Nanobody edits against 2-iminobutanoate/2-iminopropanoate deaminase

The target is 2-iminobutanoate/2-iminopropanoate deaminase from Pseudomonadota.

Target sequence: MTTPHLSPSLRADNLVFTSGQLAFDETGVINGDIGEQTRVVIARLQQVLRPHGLDLQDIVKTTVFITNSDDFLAFNEAYAQAFGAHKPTRSTVIAGLAATNALVEIEAIAQVRI

Starting nanobody, numbered sequentially along the chain: EVQLVESGGGLVQPGGSLTLSCAASGSPISDYIMAWYRQAPGKKRELVAGISKNGKTHYMDSVKGRFTISRDNAKNSVYLQMNSLRAEDTAVYYCAAILLSSDRSEFFYWGQGTLVTVSS

Structure prediction before any mutation:
């Protein structure tokens, strides 16, 4: 299996940038509806931030790609549940995604504390 | 830009029905995803039901089978038919219009809310 030419995350000064996360399960497959996929994507953002000592509350910007505007309300509900009281700045864009079955992709910028 | 005015709230007994209406002005609702949210005392505002520009609907689990959202683009109006009402449906209900466009990633417009009280 060829490793993609990307880093899951990179730190630049006091910011950490993540690659876009997709809802891959442990078998490398994307399944589920928009709500399920959104929850998996956000859990993967948490995983990518962990090596930097950061979590979701450290995210200052998300860029969200969804494939269909009909999914926006269900996406937004799942996103809000995962972020709780924390509200990063956000852009949401309708776009095609490269991965089979993908309904949502999210990339993030987080700020290092202290 | 779009202005939303809700009506149809009131006091109703458990098991009863109400129809909420949302009249829009300033822009045609055909350009918007339309939704109903509610906020009970001490709770966060939550999505109840939504309807896309193409007429596809989405409902919270707790209201599926009891509530029906519809839109009438010609009358620039959105409706929420609420049947089999329960005490936990008591809340202020808000109409929302949501614009997704290339100029702005997302924008929410809110009405003033209409109170629904379900009590014996």
């Amino acid at each position: 299996m060829t490793t993609p030419h990307l880093s899951p995350s990179l730190r630049a000064d006091n910011l950490v940038f993540t690659s876009g996360q997709l809802a891959f399960d442990e078998t490398g497959v994307i399944n589920g509806d928009i709500g399920e996929q959104t929850r998996v994507v956000i859990a993967r953002l948490q995983q990518v931030l962990r090596p930097h000592g950061l979590d979701l509350q450290d995210i200052v910007k998300t860029t969200v790609f969804i494939t269909n505007s009909d999914d926006f309300l269900a996406f937004n509900e799942a996103y809000a549940q995962a972020f709780g009281a924390h509200k990063p700045t956000r852009s949401t864009v309708i776009a095609g995604l490269a991965a089979t079955n993908a309904l949502v992709e999210i990339e993030a910028i987080a700020q290092v504390r202290i | 830009e779009v202005q939303l005015v809700e009506s149809g709230g009131g006091l109703v007994q458990p098991g009863g029905s109400l129809t909420l209406s949302c009249a829009a002005s300033g822009s045609p609702i055909s350009d918007y995803i339309m939704a109903w949210y509610r906020q009970a005392p001490g709770k966060k505002r939550e999505l109840v039901a939504g309807i896309s520009k193409n007429g596809k609907t989405h409902y919270m689990d707790s209201v599926k089978g009891r509530f029906t959202i519809s839109r009438d683009n010609a009358k620039n109006s959105v409706y929420l038919q609420m049947n089999s009402l329960r005490a936990e449906d008591t809340a202020v209900y808000y109409c929302a219009a949501i614009l997704l466009s290339s100029d702005r990633s997302e924008f929410f417009y809110w009405g003033q809310g209409t109170l629904v009280t379900v009590s014996s």

All structures and effects on binding are computed, not measured, and reflect how a structure prediction model rates the interface.

1. Binder A35, in CDR1, rests against target L73. What does A35Y do? Prediction: The variant is inferior by the score to the starting design, which remains the reference. The model cannot place it with confidence. A tyrosine ring may be too bulky for the space alanine occupies.

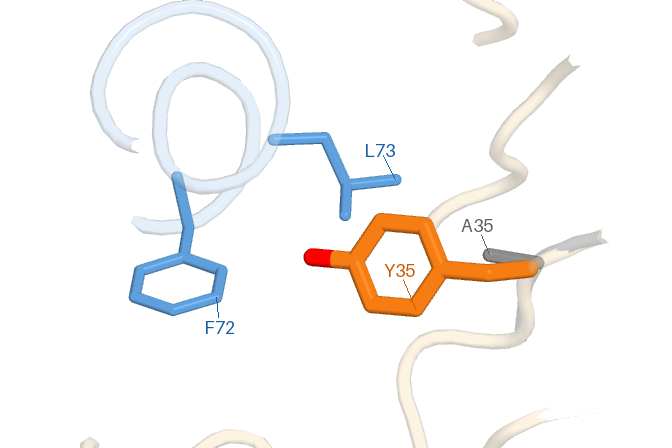
A35Y near target F72 and L73, with the variant laid onto the earlier pose (old side chain gray, new one orange, target residues blue). Here and below, any dashes link polar atoms that lie close in one sampled model; the text goes by what most predictions agree on, which may be fewer bonds.

2. Binder H58, in CDR2, touches target L73 and A74 and hydrogen-bonds to E77. What follows from H58G? Prediction: The edit is expected to hurt and is not kept. No reliable pose emerges, plausibly because glycine has no side chain to cover this part of the target helix.

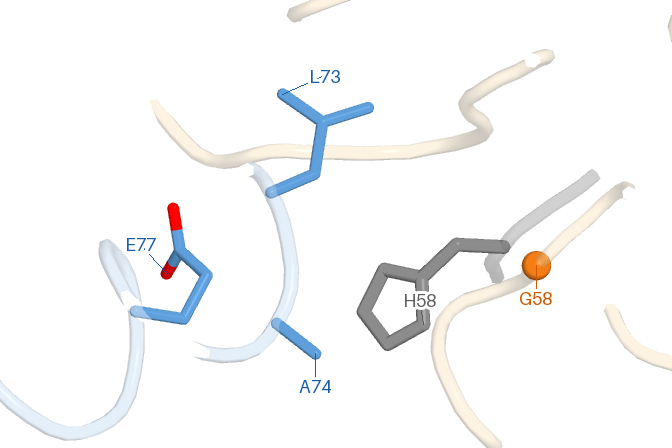
H58G beside target L73, A74 and E77.

3. Binder R104, in CDR3, has no consistent contact with the target. How does R104G fare? Prediction: The variant is far superior by the score and becomes the reference. G104 forms a backbone-to-backbone hydrogen bond with target T92, while binder A35 loses contact with target L73. Small, flexible glycine probably lets the loop come close enough to pair with the target strand.

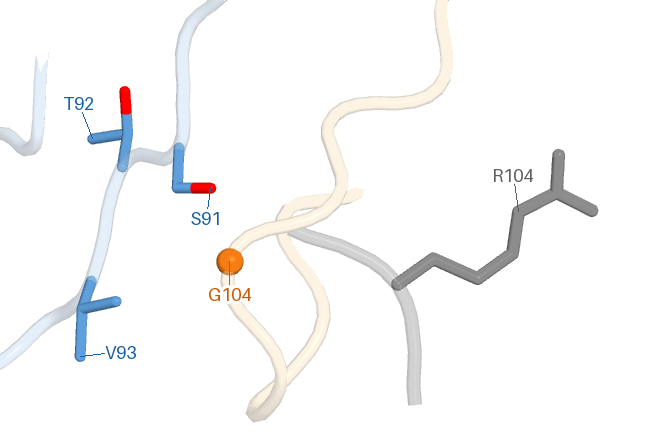
R104G near target S91, T92 and V93, with the old binder laid onto the new pose.

4. Binder F107, in CDR3, makes no lasting target contact. What does F107Y do? Prediction: Modelled affinity is essentially unchanged, and the reference keeps F107. Tyrosine finds no steady partner either, so its added hydroxyl seems to contribute little.

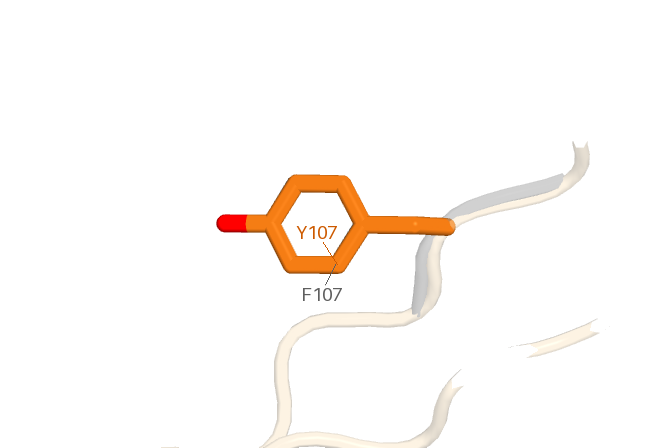
F107Y, with no target residue close enough to draw.

5. Binder L100, in CDR3, lies against target F72. What is the effect of L100P? Prediction: The variant is much less likely to bind, by the model, so L100 stays. Its pose is uncertain. Proline lacks leucine's hydrophobic reach and restricts the backbone, and either could disturb the fit around target F72.

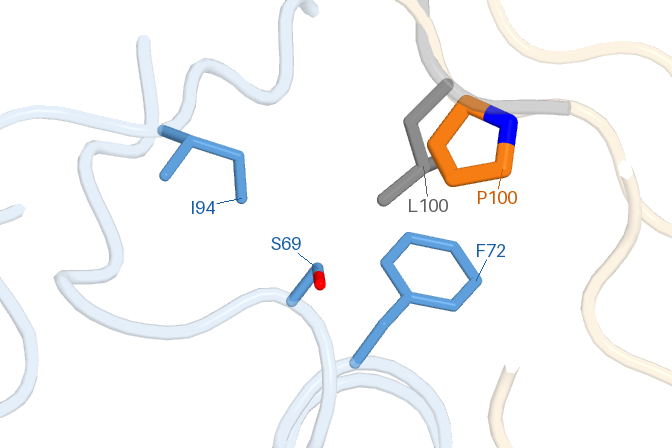
L100P near target S69, F72 and I94.

6. Binder I33, in CDR1, contacts both F72 and L73 of the target. How does I33L compare? Prediction: Computed affinity falls, and the edit is dropped. L33 retains target F72 but loses L73, although binder E106 gains a hydrogen bond to the backbone of target T92. Isoleucine's branching seems better suited to touching both helix residues at once.

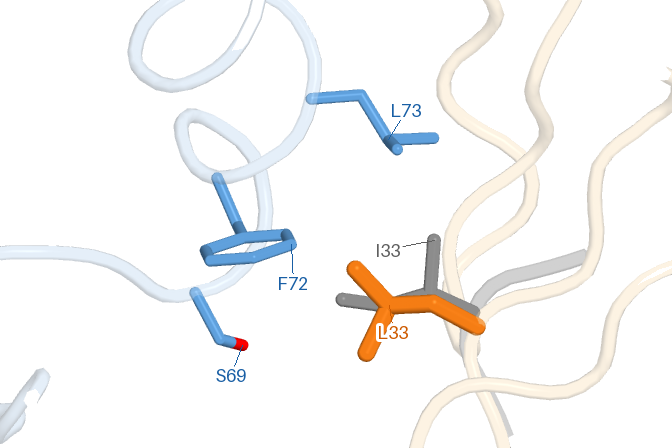
I33L beside target S69, F72 and L73.

7. Binder L100 sits against the ring of target F72. What happens with L100H? Prediction: The edit is expected to hurt greatly, and the reference stands. The model settles on no convincing pose. A rigid, more polar histidine may be a poor substitute for leucine at this hydrophobic contact.

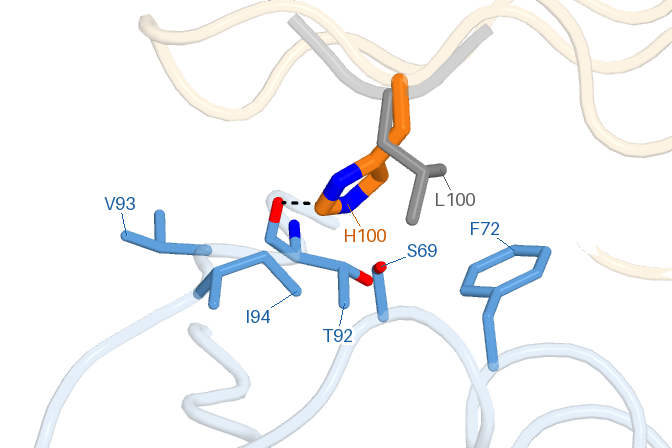
L100H near target S69, F72, T92, V93 and I94.

8. Binder E106, in CDR3, touches target F72 and T92, hydrogen-bonds to T92 and forms a salt bridge with R90. What does E106S do? Prediction: Modelled affinity falls sharply, so E106 stays. Serine only grazes target F72 and R90, and binder H58 loses contact with target L73. The position probably needs glutamate's length and negative charge to reach the strand and pair with its arginine.

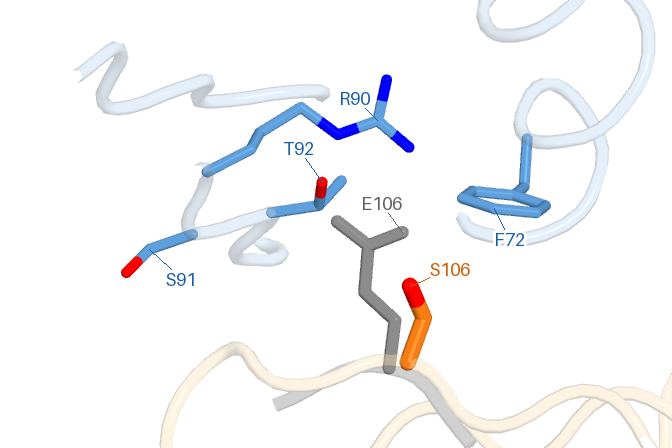
E106S with target F72, R90, S91 and T92.

9. Binder G104 shares a backbone hydrogen bond with target T92. What follows from G104A? Prediction: The variant is far inferior by the score and is set aside. Alanine contacts target S91, but the bond to T92 is gone. Even a methyl group appears to obstruct the close approach or backbone shape that glycine permits.

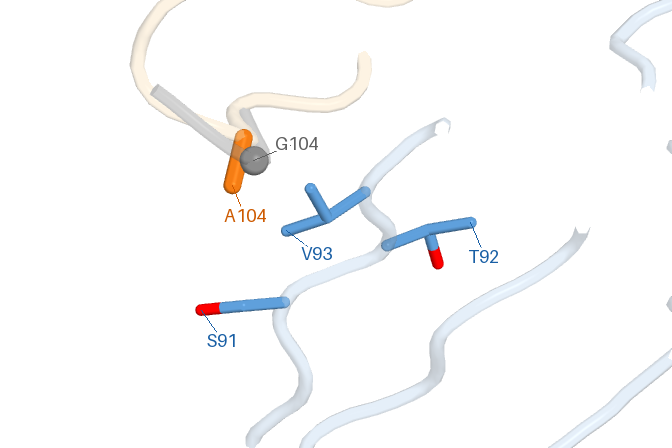
G104A beside target S91, T92 and V93.

10. Binder H58 lies over target L73 and A74 and hydrogen-bonds to E77. How does H58Y fare? Prediction: Computed affinity rises, and this variant becomes the reference. Y58 keeps the contacts with target L73 and A74 without the hydrogen bond, while binder framework residues L47 and M60 gain contact with target E77 relative to the previous reference. The larger ring may seat the helix more snugly, offsetting the lost bond.

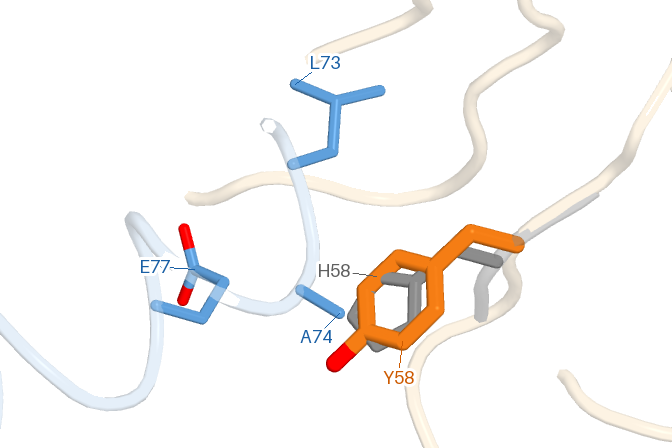
H58Y beside target L73, A74 and E77.

11. In the binder's CDR3, S102 has no regular target partner and F108 touches target F72. What do S102P and F108W do together? Prediction: The pair is expected to stabilize the complex, and both edits enter the reference. P102 brushes target V93 and W108 keeps the contact with target F72, while binder L47 loses target L73. Proline may stiffen the loop and tryptophan may offer a broader surface, but neither edit can be credited alone.

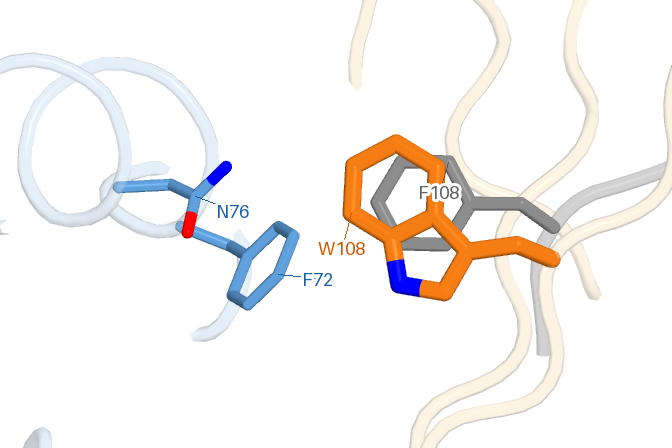
F108W near target F72 and N76.

12. Binder I98, in CDR3, rests on target F72. What is the effect of I98L? Prediction: The variant is less likely to bind, by the model, so I98 stays. Leucine still touches target F72, and the contacts do not explain the difference.

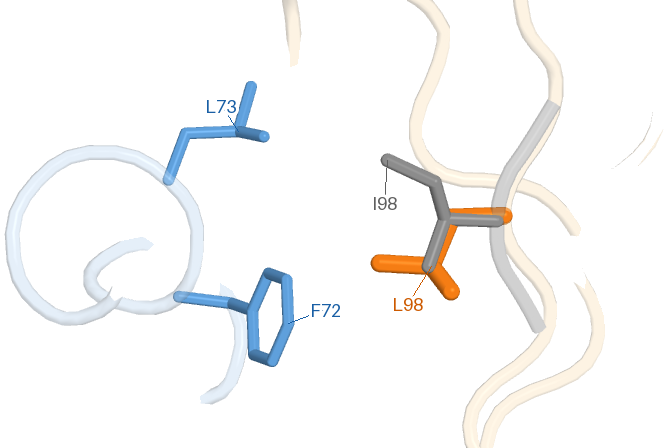
I98L beside target F72 and L73.

13. Binder P102 lightly touches target V93, and binder G104 bonds to the backbone of target T92. What happens with P102S and G104S? Prediction: Modelled affinity falls, and neither edit is kept. S102 has no steady contact, and S104 only skims target S91, T92 and V93, without the backbone bond. Losing glycine is a likely cause, given G104A, though losing proline may also matter.

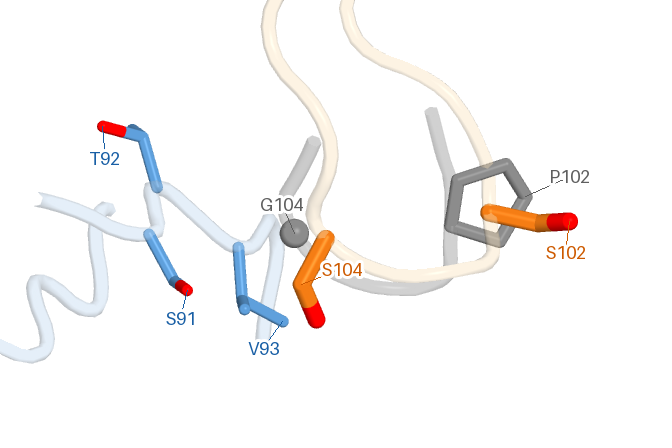
G104S and P102S near target S91, T92 and V93.

14. Binder L100 contacts target F72, and binder G104 pairs with target T92. How do L100V and G104Y fare together? Prediction: They are expected to destabilize the complex severely, and the reference stands. V100 still touches target F72 and binder A35 regains target L73, but Y104 has no consistent contact. The missing backbone bond may account for much of the loss, although valine's share cannot be separated out.

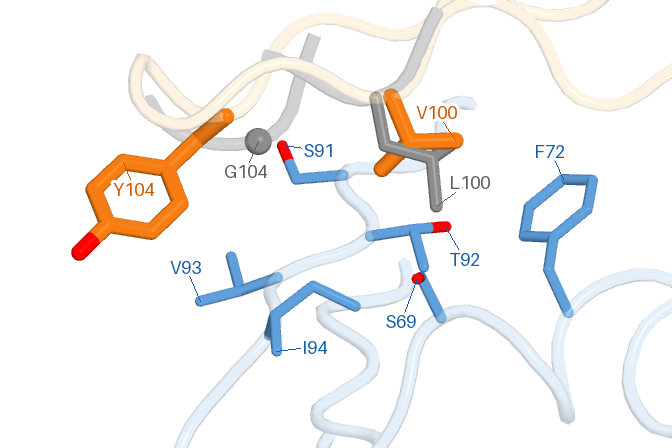
L100V and G104Y with target S69, F72 and S91 to I94.

15. Binder I33 spans target F72 and L73, and binder G104 hydrogen-bonds to target T92. What do I33F and G104S do? Prediction: The variant is far inferior by the score and is dropped. F33 touches target S69 and F72 but not L73, and S104 merely grazes target R90 to V93. Binder Y58, M60 and E106 also lose their packing against target L73, E77 and T92, respectively. Such scattered losses suggest a shifted interface, to which either edit could contribute.

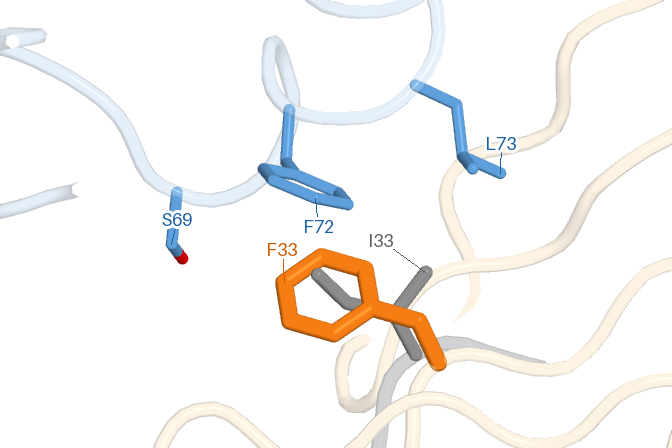
I33F beside target S69, F72 and L73.

16. Binder K56, in CDR2, touches target D70 and forms a salt bridge with D71. How does K56H compare? Prediction: The variant is about level by the score, and the reference keeps K56. Histidine retains the contact with target D70 but not the salt bridge, which suggests that the bridge adds little.

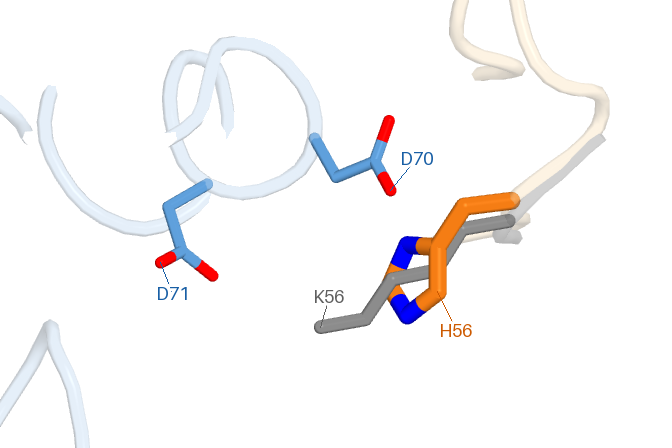
K56H beside target D70 and D71.

The best design overall is the variant from trial 11, carrying H58Y, S102P, R104G and F108W. Its predicted affinity is far above that of the starting nanobody, and its interface is modelled with confidence.

Final sequence: EVQLVESGGGLVQPGGSLTLSCAASGSPISDYIMAWYRQAPGKKRELVAGISKNGKTYYMDSVKGRFTISRDNAKNSVYLQMNSLRAEDTAVYYCAAILLSPDGSEFWYWGQGTLVTVSS

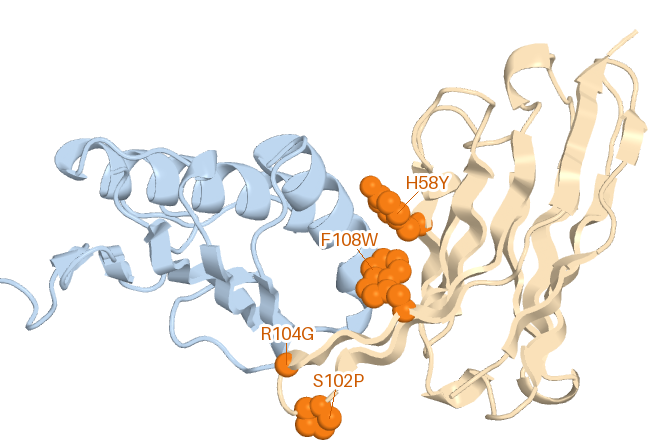
The final complex, with the target pale blue, the binder pale orange and side chains that differ from the start as orange spheres.

The predictions favor a binder that covers the target helix around F72 and L73 while pairing with the strand at T92. Binder I33, I98, L100 and W108 surround target F72 with hydrophobic side chains. Shape matters here: isoleucine is preferred to leucine at 33 and 98, and leucine is strongly preferred to proline or histidine at 100. W108 and P102 are supported only as a pair.

Along the strand, the model favors glycine at binder 104, for its backbone bond to target T92, and glutamate at binder 106, to reach target R90 and T92. Over target L73 and A74, it favors an aromatic ring at binder 58, tyrosine more than histidine. Binder S52 and N54 hydrogen-bond to target D70, and binder L47 and M60 touch target E77, but no variant tests these positions.

The predictions argue against adding a side chain at binder 104, shortening E106 to serine, removing the ring at 58 or placing a bulky tyrosine at 35. Binder positions 56 and 107 appear more tolerant, at least of the edits tried.